# Mutating a minibinder against a DUF4878 domain-containing protein

The target is a DUF4878 domain-containing protein from Enterobacterales.

Target sequence: MKKRVSVAMLLIGGILLSGCGEKEPGEVAKDFYLAVEKKDVDKAYGMLYLNDADLNKEMQVKGKLQMIIGESSKSISARGGTKNVEIGEVTMGESTAKVALHVTFKNGTDKNERFNLRQKDKEWKVLLR

Starting binder: QELSFEEAKKLFYKYFGDEDKDLAESIAREYAAGDEEKREELADEYGDMYVRVLYRYYKKLNQ

Co-folded model of the target and the binder:
């Protein structure tokens, strides 16, 4: 008689953990794209996969990121800005992920934006190769 | 804060040192010379945003 409650709680708990607060690679990629569009360098930097050498070169890595943000946000703005971002295909490896975003722009065009991610300390981070 | 072209160019050479610059130039050359399949492979390997930016700067530096 108690099994329905236990099964429902397990399913709800699992779904809630997966869907509510944990940053899945698709959501990380989407948030990174939006940070780039907004030119939020600090947020975008915090989402990067950084090895120990990168952490010792914060200014250098941020400069590279600023260069990429500047070019990419200009391209997005030239299309009128983002209308919608849909998480498409997500391909999972053991500690790696590939995400395809389907982006629709206010000028009526669309584009796929692919990101590679790697897990560090159980968090998904964007590789900016 | 948006970087000017001259600032971005200076930072590109500073942050893509000899090793990173060689890889970045190789990616940009393969992208420029490749067909659609090659370009898709590069974007899948390195990300669309990354390869697009590398190609743009490579073109500017080579006219």
């Amino acid at each position: 008689m108690k099994k329905r409650v236990s099964v429902a709680m397990l399913l709800i708990g699992g779904i809630l953990l997966s869907g509510c607060g944990e940053k899945e690679p698709g959501e990380v990629a989407k948030d990174f794209y939006l940070a780039v569009e907004k030119k939020d360098v600090d947020k975008a930097y915090g989402m990067l996969y950084l090895n120990d050498a990168d952490l010792n070169k914060e200014m250098q890595v941020k400069g590279k990121l600023q260069m990429i943000i500047g070019e990419s946000s200009k391209s997005i703005s030239a299309r009128g800005g983002t209308k919608n971002v849909e998480i498409g295909e997500v391909t999972m490896g053991e500690s790696t992920a590939k995400v395809a975003l389907h982006v629709t722009f206010k000028n009526g065009t669309d584009k796929n934006e692919r990101f590679n991610l790697r897990q560090k300390d159980k968090e998904w981070k964007v590789l900016l190769r | 804060q948006e970087l000017s072209f001259e600032e971005a160019k200076k930072l590109f050479y500073k942050y893509f040192g000899d090793e990173d610059k060689d890889l970045a130039e190789s990616i940009a050359r393969e992208y420029a010379a490749g067909d659609e399949e090659k370009r898709e492979e590069l974007a899948d390997e390195y990300g669309d945003m990354y390869v697009r930016v590398l190609y743009r700067y490579y073109k500017k530096l080579n006219q």

All structures and changes in binding here are predicted, not measured.

## Design 1: F12I and E40D

The binder's F12, in helix 1, rests against target M67, and E40, in helix 3, forms a salt bridge with target R114. True or false: F12I with E40D binds less tightly than the starting design.

Prediction: False; it binds more tightly. Both contacts survive, and binder Y50 now reaches target I68. The smaller side chains may seat the binder better, though neither can be credited alone. This becomes the working design.

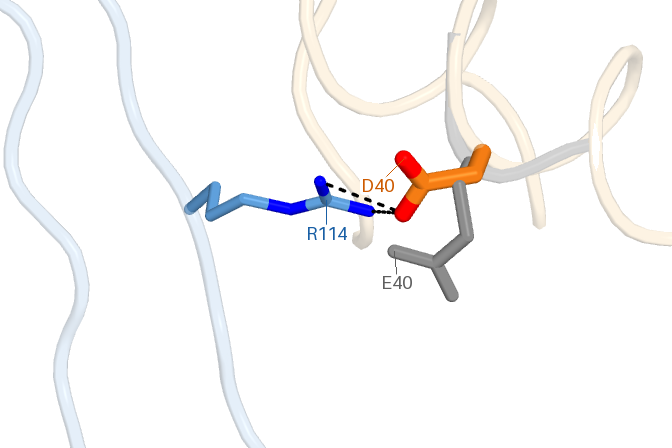
E40D beside target R114, with the old side chain gray, the new one orange and target residues blue. Dashes in these pictures mark polar contacts in a single prediction; a bond that most other predictions lack is treated as absent in the text.

## Design 2: Y50F and R52Q

In helix 4, Y50 lies against target I68, L128 and R129, while R52 pairs with target E113 near the like-charged K111. Are Y50F and R52Q likely to strengthen binding?

Prediction: No, they probably weaken it. Q52 hydrogen-bonds to K111, but the salt bridge is gone and F50 loses L128. Either loss could be responsible.

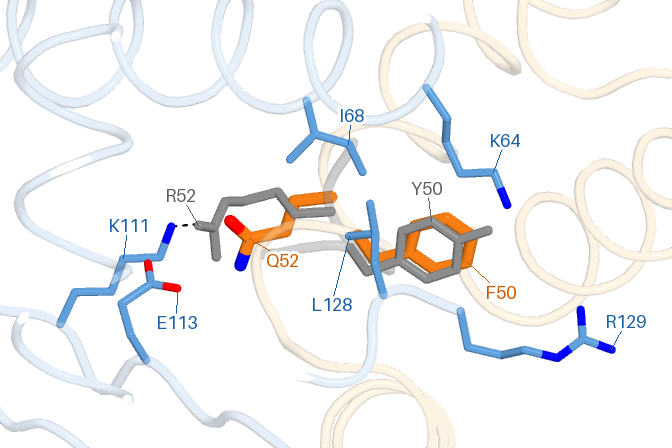
Y50F and R52Q with target I68, K111, E113, L128 and R129.

## Design 3: E45Q

E45, in helix 3, makes a backbone hydrogen bond to target N116. Does E45Q leave binding intact?

Prediction: Yes, essentially untouched. Q45 keeps the bond, which apparently needs no negative charge. The working design retains E45.

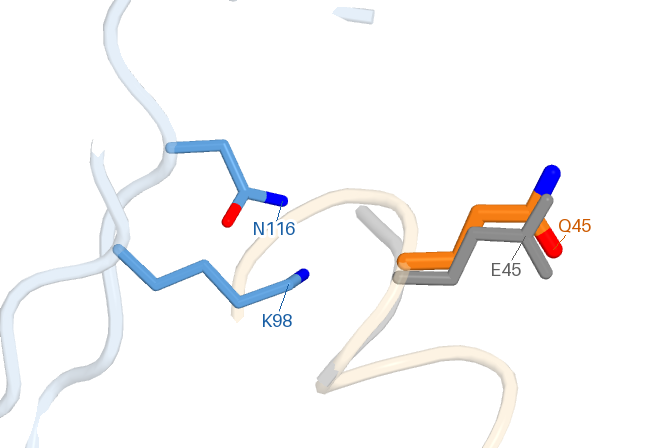
E45Q near target K98 and N116.

## Design 4: D40E, E45Q, M49S and R56K

D40 pairs with target R114, and E45 bonds to N116. In helix 4, M49 nestles among target V36, I68, S72 and F115, and R56 pairs with E71. Which way does binding move with D40E, E45Q, M49S and R56K?

Prediction: Sharply downward. The binder cannot be placed reliably, so its contacts are unknown. A small polar serine in a largely hydrophobic pocket is a plausible cause, but is not tested alone.

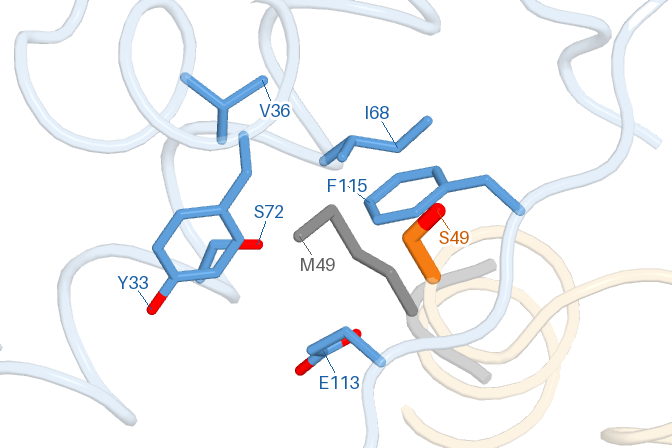
M49S among target Y33, V36, I68, S72 and F115.

## Design 5: G17D, R52E, L54V and Y57F

R52 sits between target E113 and K111. Loop residue G17 and helix 4 residues L54 and Y57 have no lasting target contact in the working design. True or false: adding G17D, R52E, L54V and Y57F loosens binding.

Prediction: False; binding tightens. D17 forms a salt bridge with target K57, and E52 turns repulsion from K111 into attraction. F57 settles against target M67 and E71, while V54 makes no contact. Better charge matching and packing may both contribute. All four mutations are carried forward.

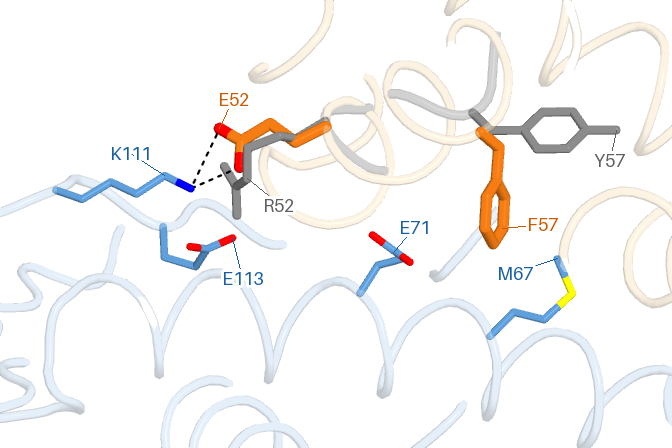
Y57F and R52E with target M67, E71, K111 and E113.

## Design 6: E2D, L23V, A43P and V53A

E2, near the binder's N-terminus, grazes target K74, and A43, in helix 3, grazes R114. L23, in helix 2, leans on target R129, and V53, in helix 4, on I68 and E71. Are E2D, L23V, A43P and V53A likely to strengthen binding?

Prediction: No, they probably weaken it. D2 changes little and P43 meets R114, but V23 loses R129. A53 keeps its partners with less bulk. Thinner packing or proline's strain on a helix could explain the decline.

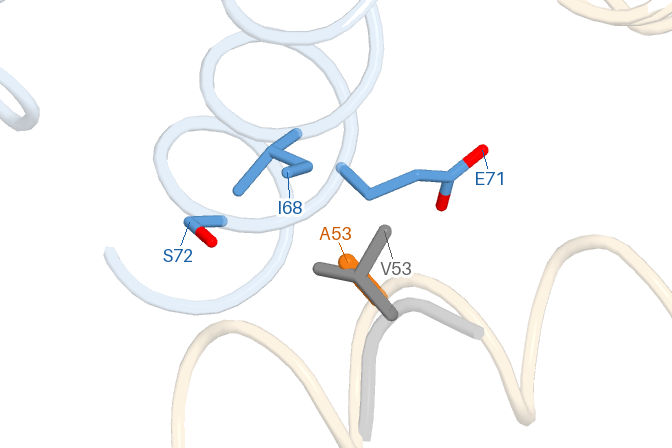
V53A beside target I68, E71 and S72.

## Design 7: M49Y

M49 fills the pocket of target V36, I68, S72 and F115, and makes a backbone hydrogen bond to E113. Does M49Y leave binding intact?

Prediction: No, it severely impairs binding. Y49 additionally touches target F32 and Y33, but the backbone bond disappears and binder Y50 loses target I68. The rigid ring probably fits poorly where flexible methionine can adapt.

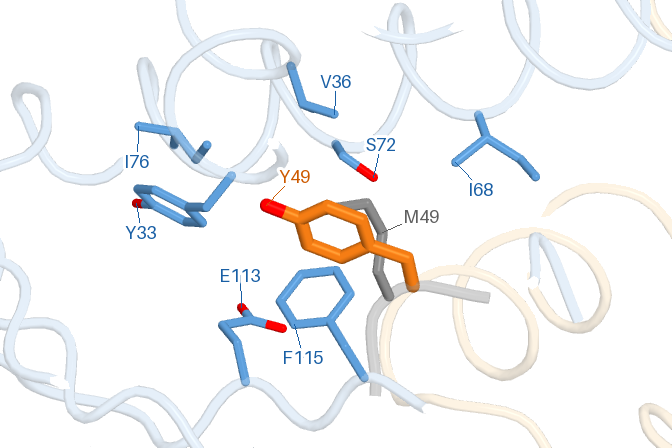
M49Y among target Y33, V36, I68, S72, E113 and F115.

## Design 8: Y50Q and K60Y

Y50 contacts target I68 and L128 and hydrogen-bonds to the backbone of R129. K60, in helix 4, pairs with target E71 near K74. In which direction do Y50Q and K60Y shift binding?

Prediction: Steeply downward. Q50 preserves the hydrogen bond but loses I68, and Y60 has no stable partner. The missing ring and missing salt bridge may both matter.

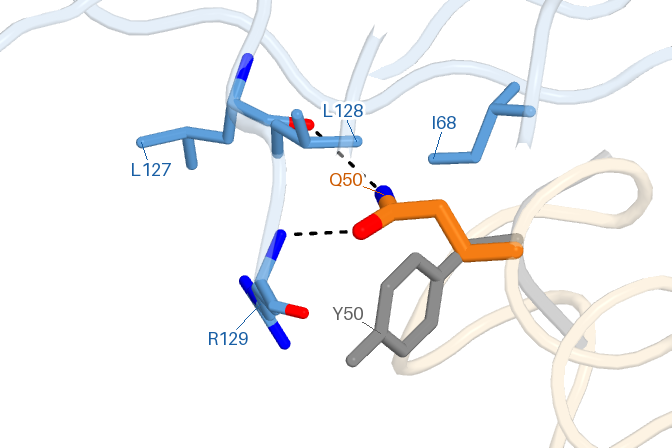
Y50Q with target I68, L128 and R129.

## Design 9: E2P and D44L

E2 only brushes target K74. D44, in helix 3, makes backbone hydrogen bonds to target K98 and N116 and a salt bridge with K98. True or false: E2P with D44L binds less tightly than the working design.

Prediction: False; binding is roughly equal. P2 makes no contact. L44 keeps the backbone bond to K98 and lies against R114, perhaps offsetting the lost polar contacts. Neither mutation is kept.

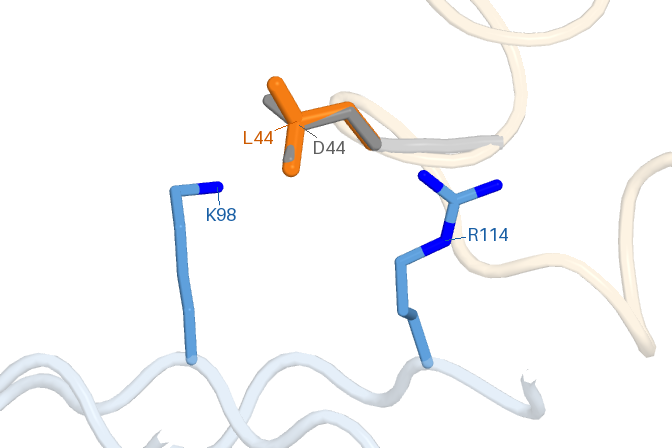
D44L beside target K98 and R114.

## Design 10: F5Y

F5, in helix 1, has no consistent contact with the target. Is F5Y likely to strengthen binding?

Prediction: Yes, likely. Y5 also stays off the target, so the contacts do not explain the gain. F5Y joins the working design.

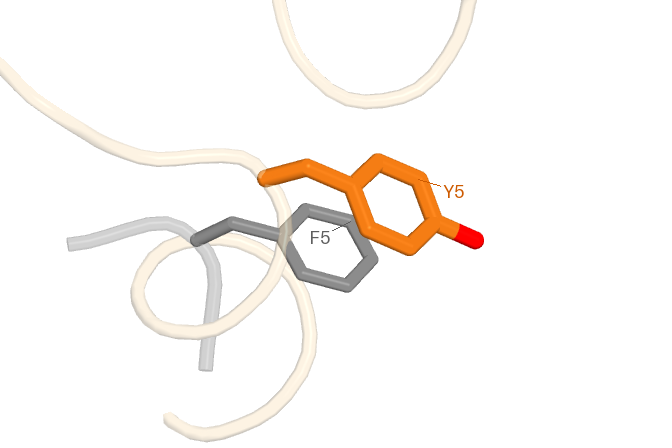
F5Y, with no target residue close enough to draw.

## Design 11: Y50A

Y50 spans target I68, L128 and R129, bonding to the last one's backbone. Does Y50A leave binding intact?

Prediction: No, it greatly impairs binding. A50 holds none of these contacts, and binder M49 loses its backbone bond to target E113. Tyrosine appears to be an anchor, supplying both a broad ring and a hydroxyl.

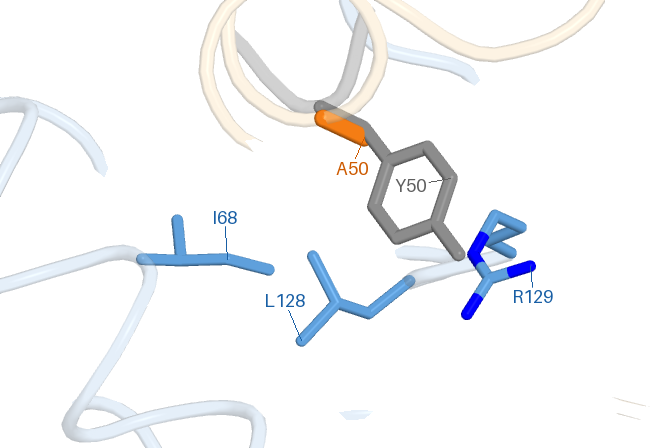
Y50A with target I68, L128 and R129.

## Design 12: A43G, E45T, V53A and R56N

A43 skims target R114, E45 bonds to N116, V53 covers I68 and E71, and R56 pairs with E71. Which way do A43G, E45T, V53A and R56N move binding?

Prediction: Downward. G43, T45 and A53 keep their partners, but N56 hardly reaches E71, which pairs with binder K60 instead. Shorter side chains, or glycine loosening helix 3, may be the cause.

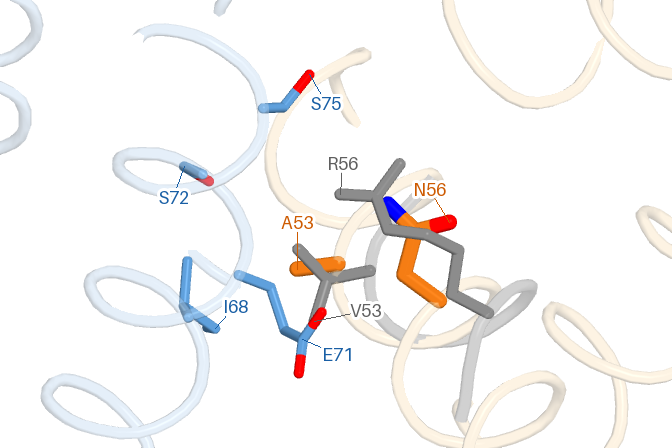
V53A and R56N near target I68, E71, S72 and S75.

## Design 13: Y15A, F16H, E45D and R56Y

Y15, in helix 1, covers target G63 and K64, and the adjoining loop's F16 covers K64 and M67. E45 bonds to target N116, and R56 pairs with E71. True or false: Y15A, F16H, E45D and R56Y together loosen binding.

Prediction: True, it binds far less tightly. A15 touches only K64 and H16 only M67. D45 keeps its bond, while Y56 meets E71 without a salt bridge. Reduced aromatic cover and the lost charge pair are both plausible reasons.

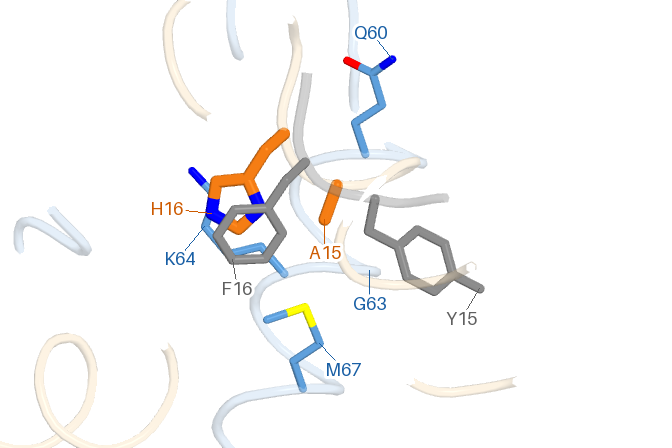
Y15A and F16H with target Q60, G63, K64 and M67.

## Design 14: Q1E, D40W, R56K and F57W

The binder's terminal Q1 grazes target K74. D40 and R56 pair with target R114 and E71 respectively, and F57 rests on M67 and E71. Are Q1E, D40W, R56K and F57W likely to strengthen binding?

Prediction: No, they probably weaken it greatly. E1 gains a backbone bond to K74 and K56 still pairs with E71, but W40 meets R114 without a salt bridge. W57 touches M67 and I68 and bonds to E71, while binder F16 loses M67, suggesting crowding.

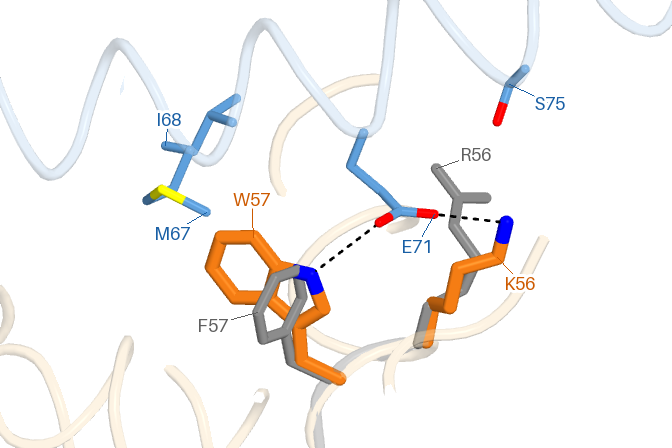
F57W and R56K with target M67, I68, E71 and S75.

## Design 15: Y15F and F57I

Y15 lies over target G63 and K64, and F57 over M67 and E71. Do Y15F and F57I leave binding intact?

Prediction: No, they impair it. F15 keeps both partners, whereas I57 loses E71. A flat ring may suit position 57 better, though removing Y15's hydroxyl could also count.

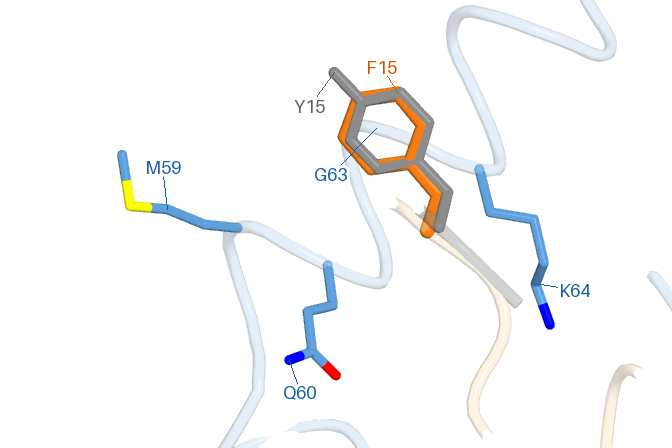
Y15F near target Q60, G63 and K64.

## Design 16: D44S and E52D

D44 forms a salt bridge with target K98, and E52 forms one with K111. In which direction do D44S and E52D shift binding?

Prediction: Downward. S44 keeps the backbone bonds but loses the salt bridge, apparently without leucine's compensating packing. D52 still pairs with K111, though its shorter reach may matter. Binder I12 also loses target M67.

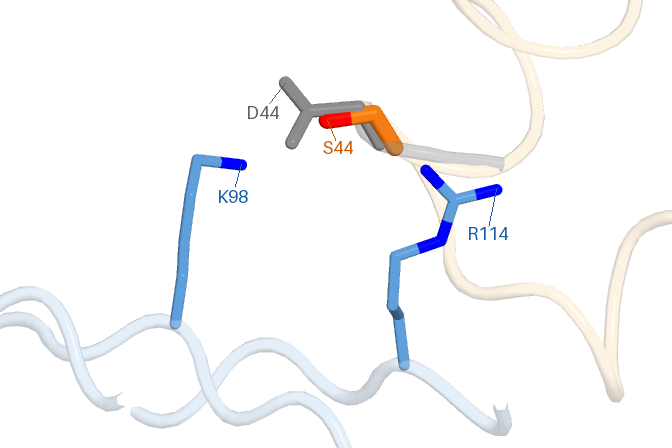
D44S beside target K98 and R114.

## What does this target want from a binder?

The best is design 10, which carries F5Y, F12I, G17D, E40D, R52E, L54V and Y57F and is predicted to bind far better than the start.

Final binder: QELSYEEAKKLIYKYFDDEDKDLAESIAREYAAGDEEKRDELADEYGDMYVEVVYRFYKKLNQ

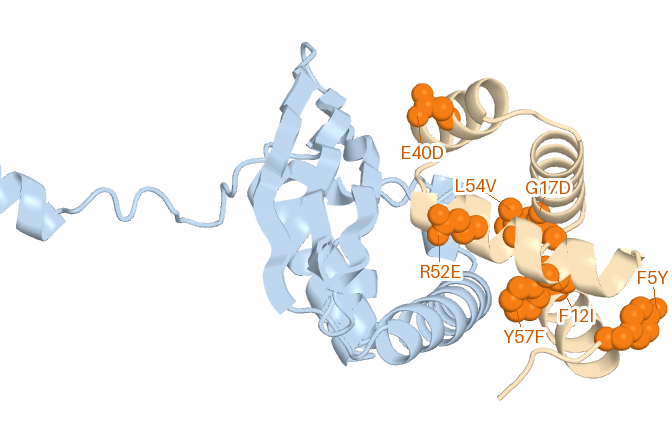
The final complex, target pale blue and binder pale orange, with mutated side chains as orange spheres.

The predictions most clearly favor two anchors in binder helix 4: flexible methionine at 49 for the pocket around target V36, I68 and F115, and tyrosine at 50 against I68, L128 and R129. Evidence from combined mutations also favors valine at 53 and aromatic rings at 15, 16 and 57, covering the target helix from G63 to E71.

Around this core, the favored design matches charges: binder D17, D20, D40, D44 and E52 meet target K57, K64, R114, K98 and K111 respectively, and binder R56 meets E71. Binder D48, never varied, holds target R114 through both backbone and side chain. Position 45 bonds through backbone and tolerates glutamine.

The predictions argue against a bulky ring at 49 or a small residue at 50 and, less certainly, against serine at 49, tryptophans at 40 and 57, or trimming the hydrophobic side chains around the anchors.